# Fitting a minibinder to a prephenate dehydratase domain

The surface we are looking at belongs to a prephenate dehydratase domain-containing protein from Endozoicomonas atrinae. Its strands offer leucine and phenylalanine side chains, while nearby helices and loops mix nonpolar patches with serine, threonine and histidine. Covering it is a 63-residue minibinder that uses three strands and a helix.

Target sequence: MSPYANLKVAHGVKLYGDGNNLELNFCGSPLNTFYQAEQNEAEAFVALRNDLVKGNLIDATVQACKVFQIRKVSAVVRLPITMCLLRTAEATAENIPLRKISSHPAALAQITGWKDKKNLIEIEDPAGTSEAARKLATNLLSNDTGAIGSAFLATLYPDLVIAEEQIQDSKDNTTLFGQLTVSRRESPVSDADARRELEATIEIAEHHLGGAFSCFI

Starting binder: MKRIVQLFVSADDELDEEVLAERNREANRVLREADENDEEVELHVEAVQPDGGAIITLIAEKR

Predicted starting complex, target first:
């Protein structure tokens, strides 16, 4: 099973009564995702490439490709890693100093440069970026707090304002995701062969799919 | 009223089987309930980690 969206940021999937229902199966790793996708005759949605990782290929997906072969790419999508600071409208209007930030630990880890020497109290919220934003929007966090996450949070909680944009550590950093059909190989291939095949697959897929793709809303 | 379920998916996160099962039950319950109630569902994906980590947000809302 694969969750995905058309990756003009802020798209989703619309589901109606009788029709194609989306079923999500979070599999913990690309290898297990490929295994489950084949077993259930479903597509896998996994990260393929990121601009900053060594060699650009996502290593966990390369390891899965040693065991499984990609048979089809139905979609590719490139998503930037972006982080914003969201504040209450009151805090912005009254210039309340920022003292605290809250978000999922993974998001807080992406803003190390911006937060350096700001002496901010970090409130980790493992429930997610949307939960930190919800708490701020409903005054469960004090208004000297900022929520950290993508600009999408402002569409979820319109009472919050984006106080700073593009605070993530690396500008122009993107992850390429793919929606794939896979099958188990008769025998595993080497790491080098898996990397070569995955890179070639990505190049072909981006060439054929890169100008248009579907969005599930 | 919006129902919002957000799930973090790490490319290298090896969660135990029970945690994965609970996350899957929650996400698919929201999807099933939205279908039964003829609600609109939005699925949004955000890249978060360079190693492939992502956030998936499900939003269900009455038409």

All the structures and changes in binding that follow come from computation, not experiment. We compare each variant with the baseline, the best design up to that point, and mutations are always in the binder.

## 1. D38E

We begin in a binder loop, where D38 has no lasting contact with the target. Replacing it with glutamate leaves predicted binding about the same. E38 finds no steady partner either, so the same charge on a longer side chain probably matters little here. The starting design remains the baseline.

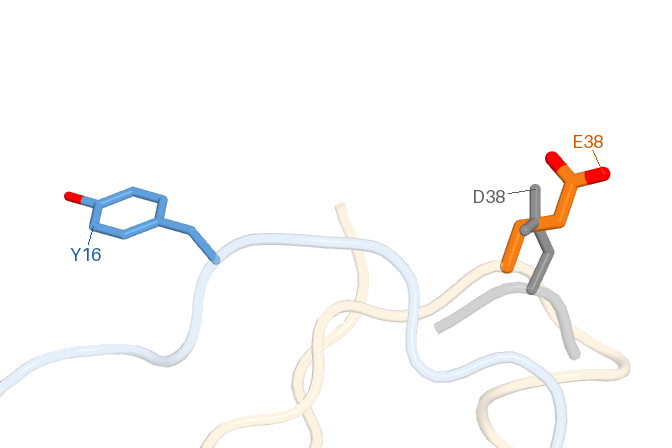
D38E is shown with target Y16, with the old side chain in gray, the new one in orange and the target in blue. The close-ups each come from a single predicted structure, whose polar contacts are dashed; a bond that most other predictions lack is treated as absent in the text.

## 2. V45A

V45, on the binder's second strand, rests against target F45 and L79. Trimmed to alanine, it gives a variant predicted to bind about as tightly as the baseline. A45 only grazes those two residues, and binder L20 loses touch with target C27. The contacts don't explain why these losses cost so little. We keep valine.

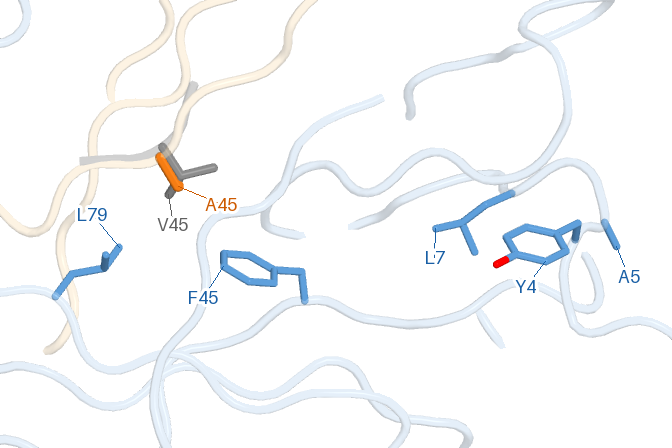
V45A is shown with target L7, F45 and L79.

## 3. P50Y

Binder P50 sits in a loop against target I81, and this variant makes it a tyrosine. It is predicted to bind far more weakly. The binder can no longer be placed reliably, so we have no new contacts to read. Proline's rigid backbone may shape the loop, or the aromatic ring may be too large for the site. Proline stays.

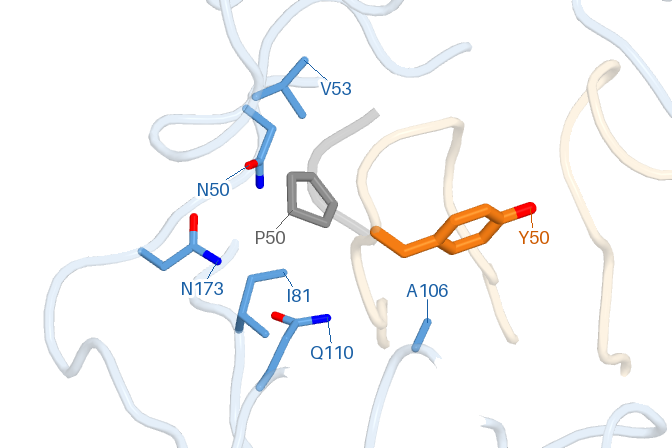
P50Y appears among target N50, V53, I81 and Q110.

## 4. L43V/H44N

Here two neighbors on the second strand change together: L43, which touches target L24, and H44, which touches target H11 and F152. Predicted binding is essentially unchanged. V43 now meets target K8, N44 keeps F152, and binder V9 picks up H11. Contacts seem to be traded with little net effect, and neither mutation is carried forward.

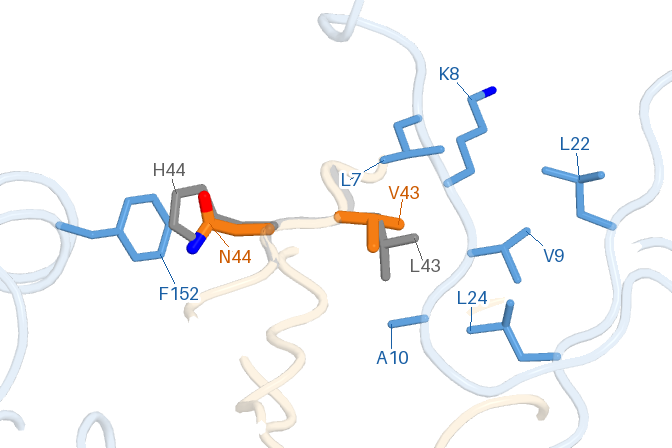
L43V/H44N is shown with target K8, L22, L24 and F152.

## 5. E46K

Further along that strand, E46 forms a hydrogen bond with target S150. With lysine in its place, the binder is predicted to bind much more weakly, and its position on the target becomes uncertain. Glutamate can accept a hydrogen bond from a serine hydroxyl, whereas charged lysine cannot. Losing that bond, reversing the charge, or both could be responsible. We keep glutamate.

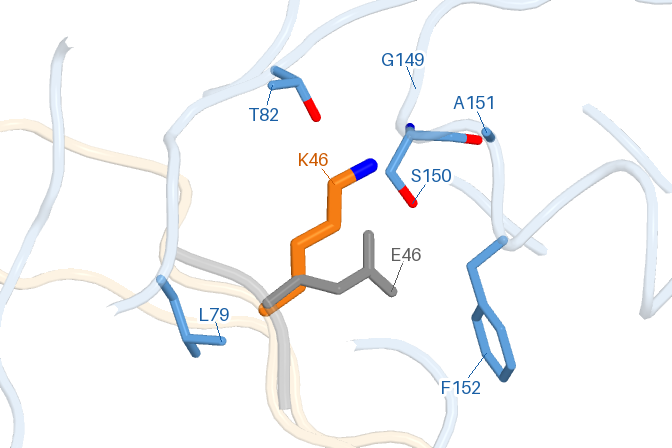
E46K, laid onto the earlier design's pose, is shown with target G149, S150, A151 and F152.

## 6. L43I

We return to L43, which lies against target L24, and exchange it for isoleucine. The variant is predicted to bind about as well as before. I43 still contacts L24, which suggests that this hydrophobic contact is indifferent to where the side chain branches. The baseline is unchanged.

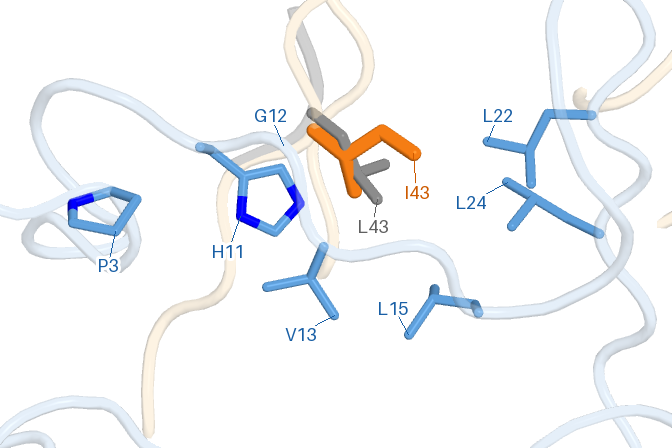
L43I appears with target H11, L15, L22 and L24.

## 7. Q6L

Q6, on the binder's first strand, lies against target G128 and S130. It hydrogen bonds to the side chain of target T129 and to the backbone of T129 and S130. The leucine variant is predicted to bind more weakly.

L6 touches only S130, and the binder shifts. Its E46 gains a hydrogen bond to target T129, its V48 moves from target A106 to M83, and its T57 leaves target F152. A leucine side chain cannot replace glutamine's hydrogen bonds, and the rearrangement apparently fails to compensate. Q6 stays.

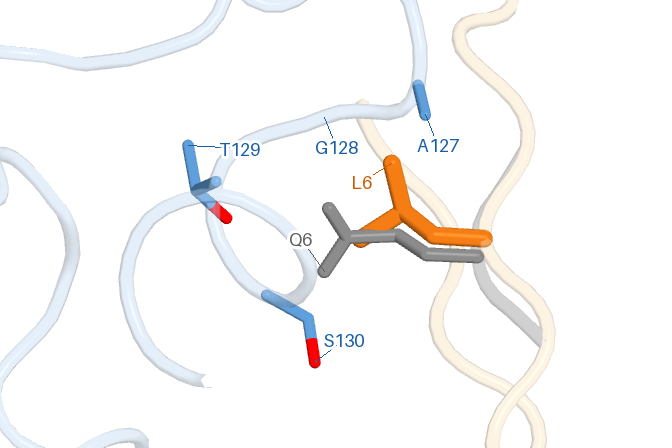
Q6L is shown beside target A127, G128, T129 and S130.

## 8. V41L

V41, on the second strand, just brushes target L15 and I217. Lengthening it to leucine makes no appreciable difference to predicted binding. L41 has no persistent target contact, so this position probably lies at the margin of the interface. We stay with the starting design.

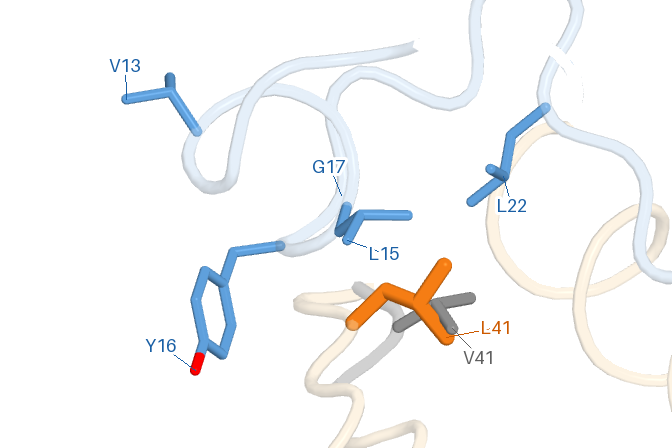
V41L appears with target V13, L15, Y16 and L22.

## 9. A11L/I55F

A11, in a binder loop, makes only glancing contact with target G28, S29, P30, I58 and A60. I55, on the third strand, touches target T129. With leucine at the first position and phenylalanine at the second, the variant is predicted to bind more tightly.

L11 settles against target P30, and F55 reaches target H104 while keeping T129. Binder V48 adds target M83, though Q6 loses its hydrogen bond to the backbone of target S130. Both larger side chains plausibly bury more surface, but we cannot divide the credit between them. A11L/I55F becomes the baseline.

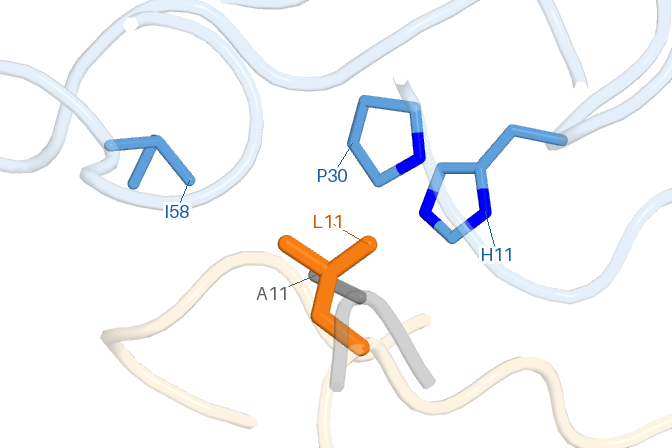
A11L is shown with target H11, P30 and I58.

## 10. Q6L/E42K

On this baseline, Q6 touches target G128 and hydrogen bonds to the side chain and backbone of T129. E42, on the binder's second strand, has no steady partner. Changing them to leucine and lysine gives a variant predicted to bind more weakly.

L6 meets target S130 and E131, while K42 remains unengaged. The binder shifts again: its E46 gains hydrogen bonds to target T129 and the S150 backbone, and its F8 loses target A106. Since Q6L alone was unfavorable earlier, it is the likelier cause. Neither mutation is kept.

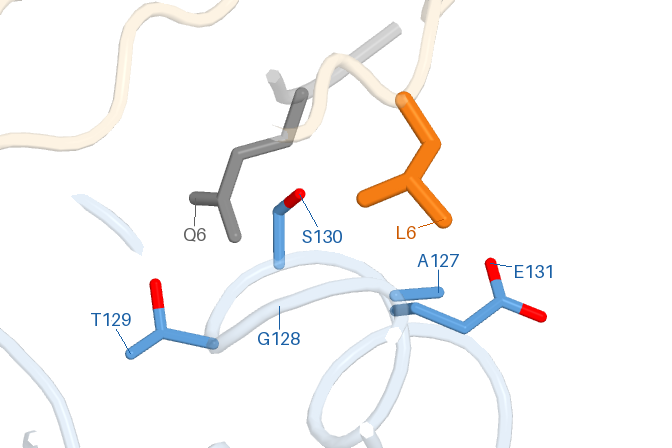
Q6L appears with target G128, T129, S130 and E131.

## 11. F55W

Binder F55 lies against target H104 and T129, and now we enlarge its ring to tryptophan. This variant is predicted to bind more weakly than the baseline.

W55 keeps both partners and adds target G128, and binder Q6 regains its bond to the target S130 backbone. However, binder V48 loses target M83, and binder P50 loses target I81. The bulkier ring may fit locally at the expense of neighboring contacts. We retain phenylalanine.

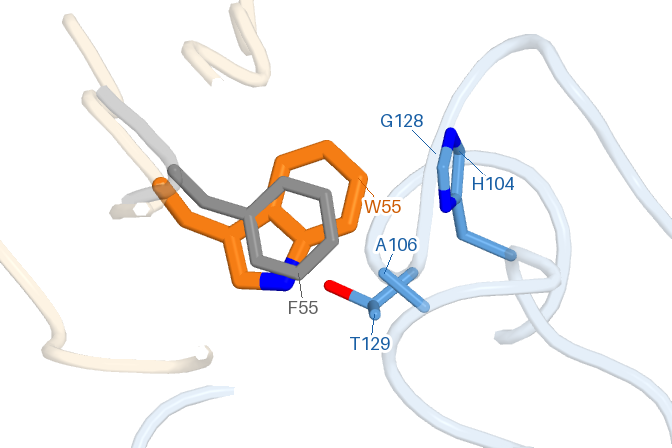
F55W is shown with target H104, A106, G128 and T129.

## 12. V48L

V48, on the second strand, contacts target M83 and A106. With leucine there, the binder is predicted to bind more weakly. L48 holds both contacts and adds target A107, but binder P50 again parts from target I81. Extra bulk may ease that loop away, and leucine also favors strands less than valine does. Valine stays.

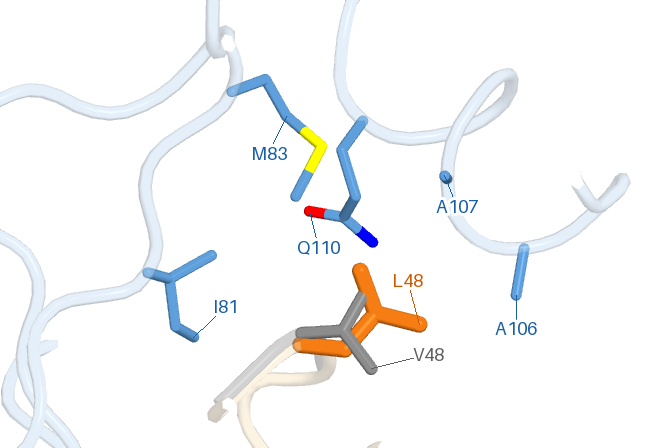
V48L appears among target I81, M83, A106, A107 and Q110.

## 13. L7F

On the first strand, L7 leans against target F26. Making it a phenylalanine yields a variant predicted to bind more tightly. F7 has the same partner, and elsewhere binder L43 gains contact with the target's own L7. An aromatic ring probably offers F26 a broader, better matched surface than leucine does. L7F joins A11L/I55F in the baseline.

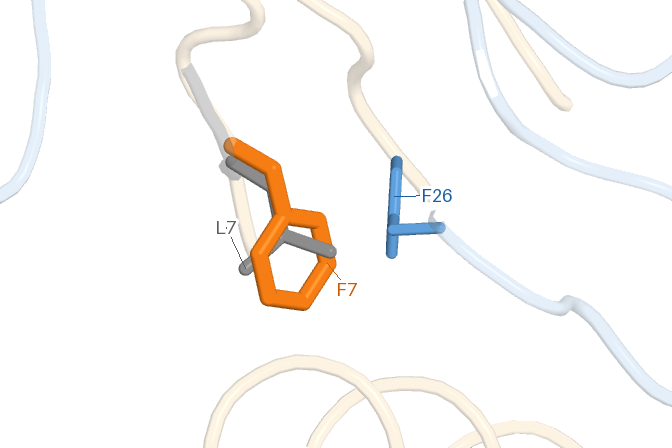
L7F is shown with target F26.

## 14. L11F/F55W

In the current baseline, L11 touches target P30 and A60, and F55 touches target H104, A107 and T129. We enlarge both, to phenylalanine and tryptophan. The result is predicted to bind far more weakly.

F11 keeps P30 but trades A60 for target A47 and F177, and W55 loses A107. Binder V48 loses a backbone hydrogen bond to target Q110, and binder P50 leaves target I81. F55W was already unfavorable on the previous baseline, and F11 may add crowding, but it is never tested alone. Both mutations are set aside.

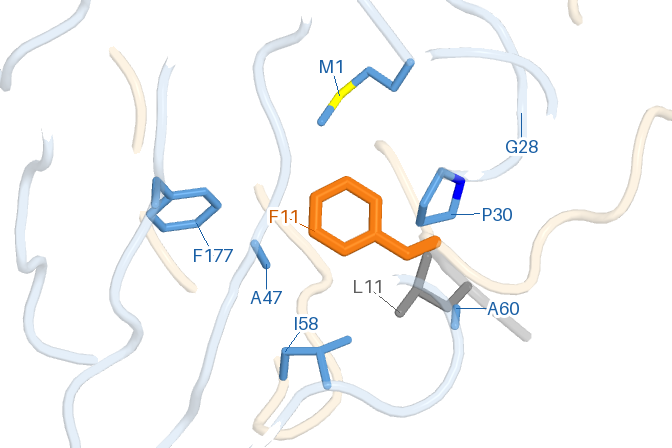
L11F appears with target P30, A47, A60 and F177.

## 15. L43I

Binder L43 now contacts both L7 and L24 of the target, and isoleucine is tried in this setting. Predicted binding stays about level. I43 keeps L24 and gives up L7, suggesting that the latter contact contributes little. The baseline keeps leucine.

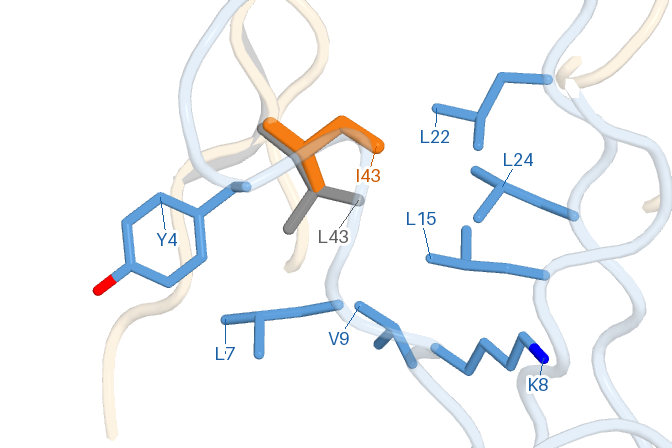
L43I is shown with target L7, K8, L22 and L24.

## What this target wants from a binder

The best design overall is L7F/A11L/I55F. It is predicted to bind more tightly than the starting design, and its interface is modelled with confidence.

Final binder: MKRIVQFFVSLDDELDEEVLAERNREANRVLREADENDEEVELHVEAVQPDGGAFITLIAEKR

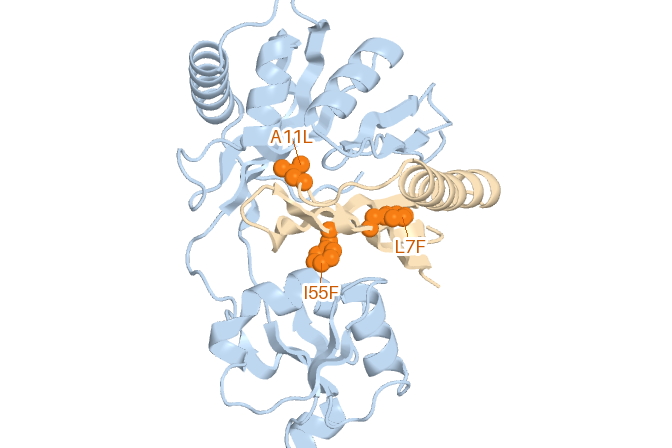
The whole final complex shows the target in pale blue and the binder in pale orange, with the side chains of L7F/A11L/I55F as orange spheres.

The predictions favor hydrophobic cover for target L24 and F26. Binder F7, V9, L20 and I56 gather around F26, with phenylalanine preferred to leucine at position 7. Binder L31, L43 and L58 cover L24, while N24 and N28 on the binder's helix hydrogen bond to that target strand's backbone. Of these binder positions, only 7 and 43 were varied.

Around target T129 and S150, the predictions favor polar partners: glutamine at binder position 6 and glutamate at 46. Leucine at the former and lysine at the latter are changes to avoid.

Elsewhere, size seems to matter. Leucine at binder position 11 and phenylalanine at 55 are favored as a pair, along with valine at 48 and proline at 50. V48L, F55W and L11F/F55W all weaken predicted binding, and all separate binder P50 from target I81. Binder positions 38, 41, 43, 44 and 45 tolerate the changes tried without gaining from them. Overall, the predictions favor adding nonpolar surface only where the main hydrogen bonds and the neighboring loop contact survive.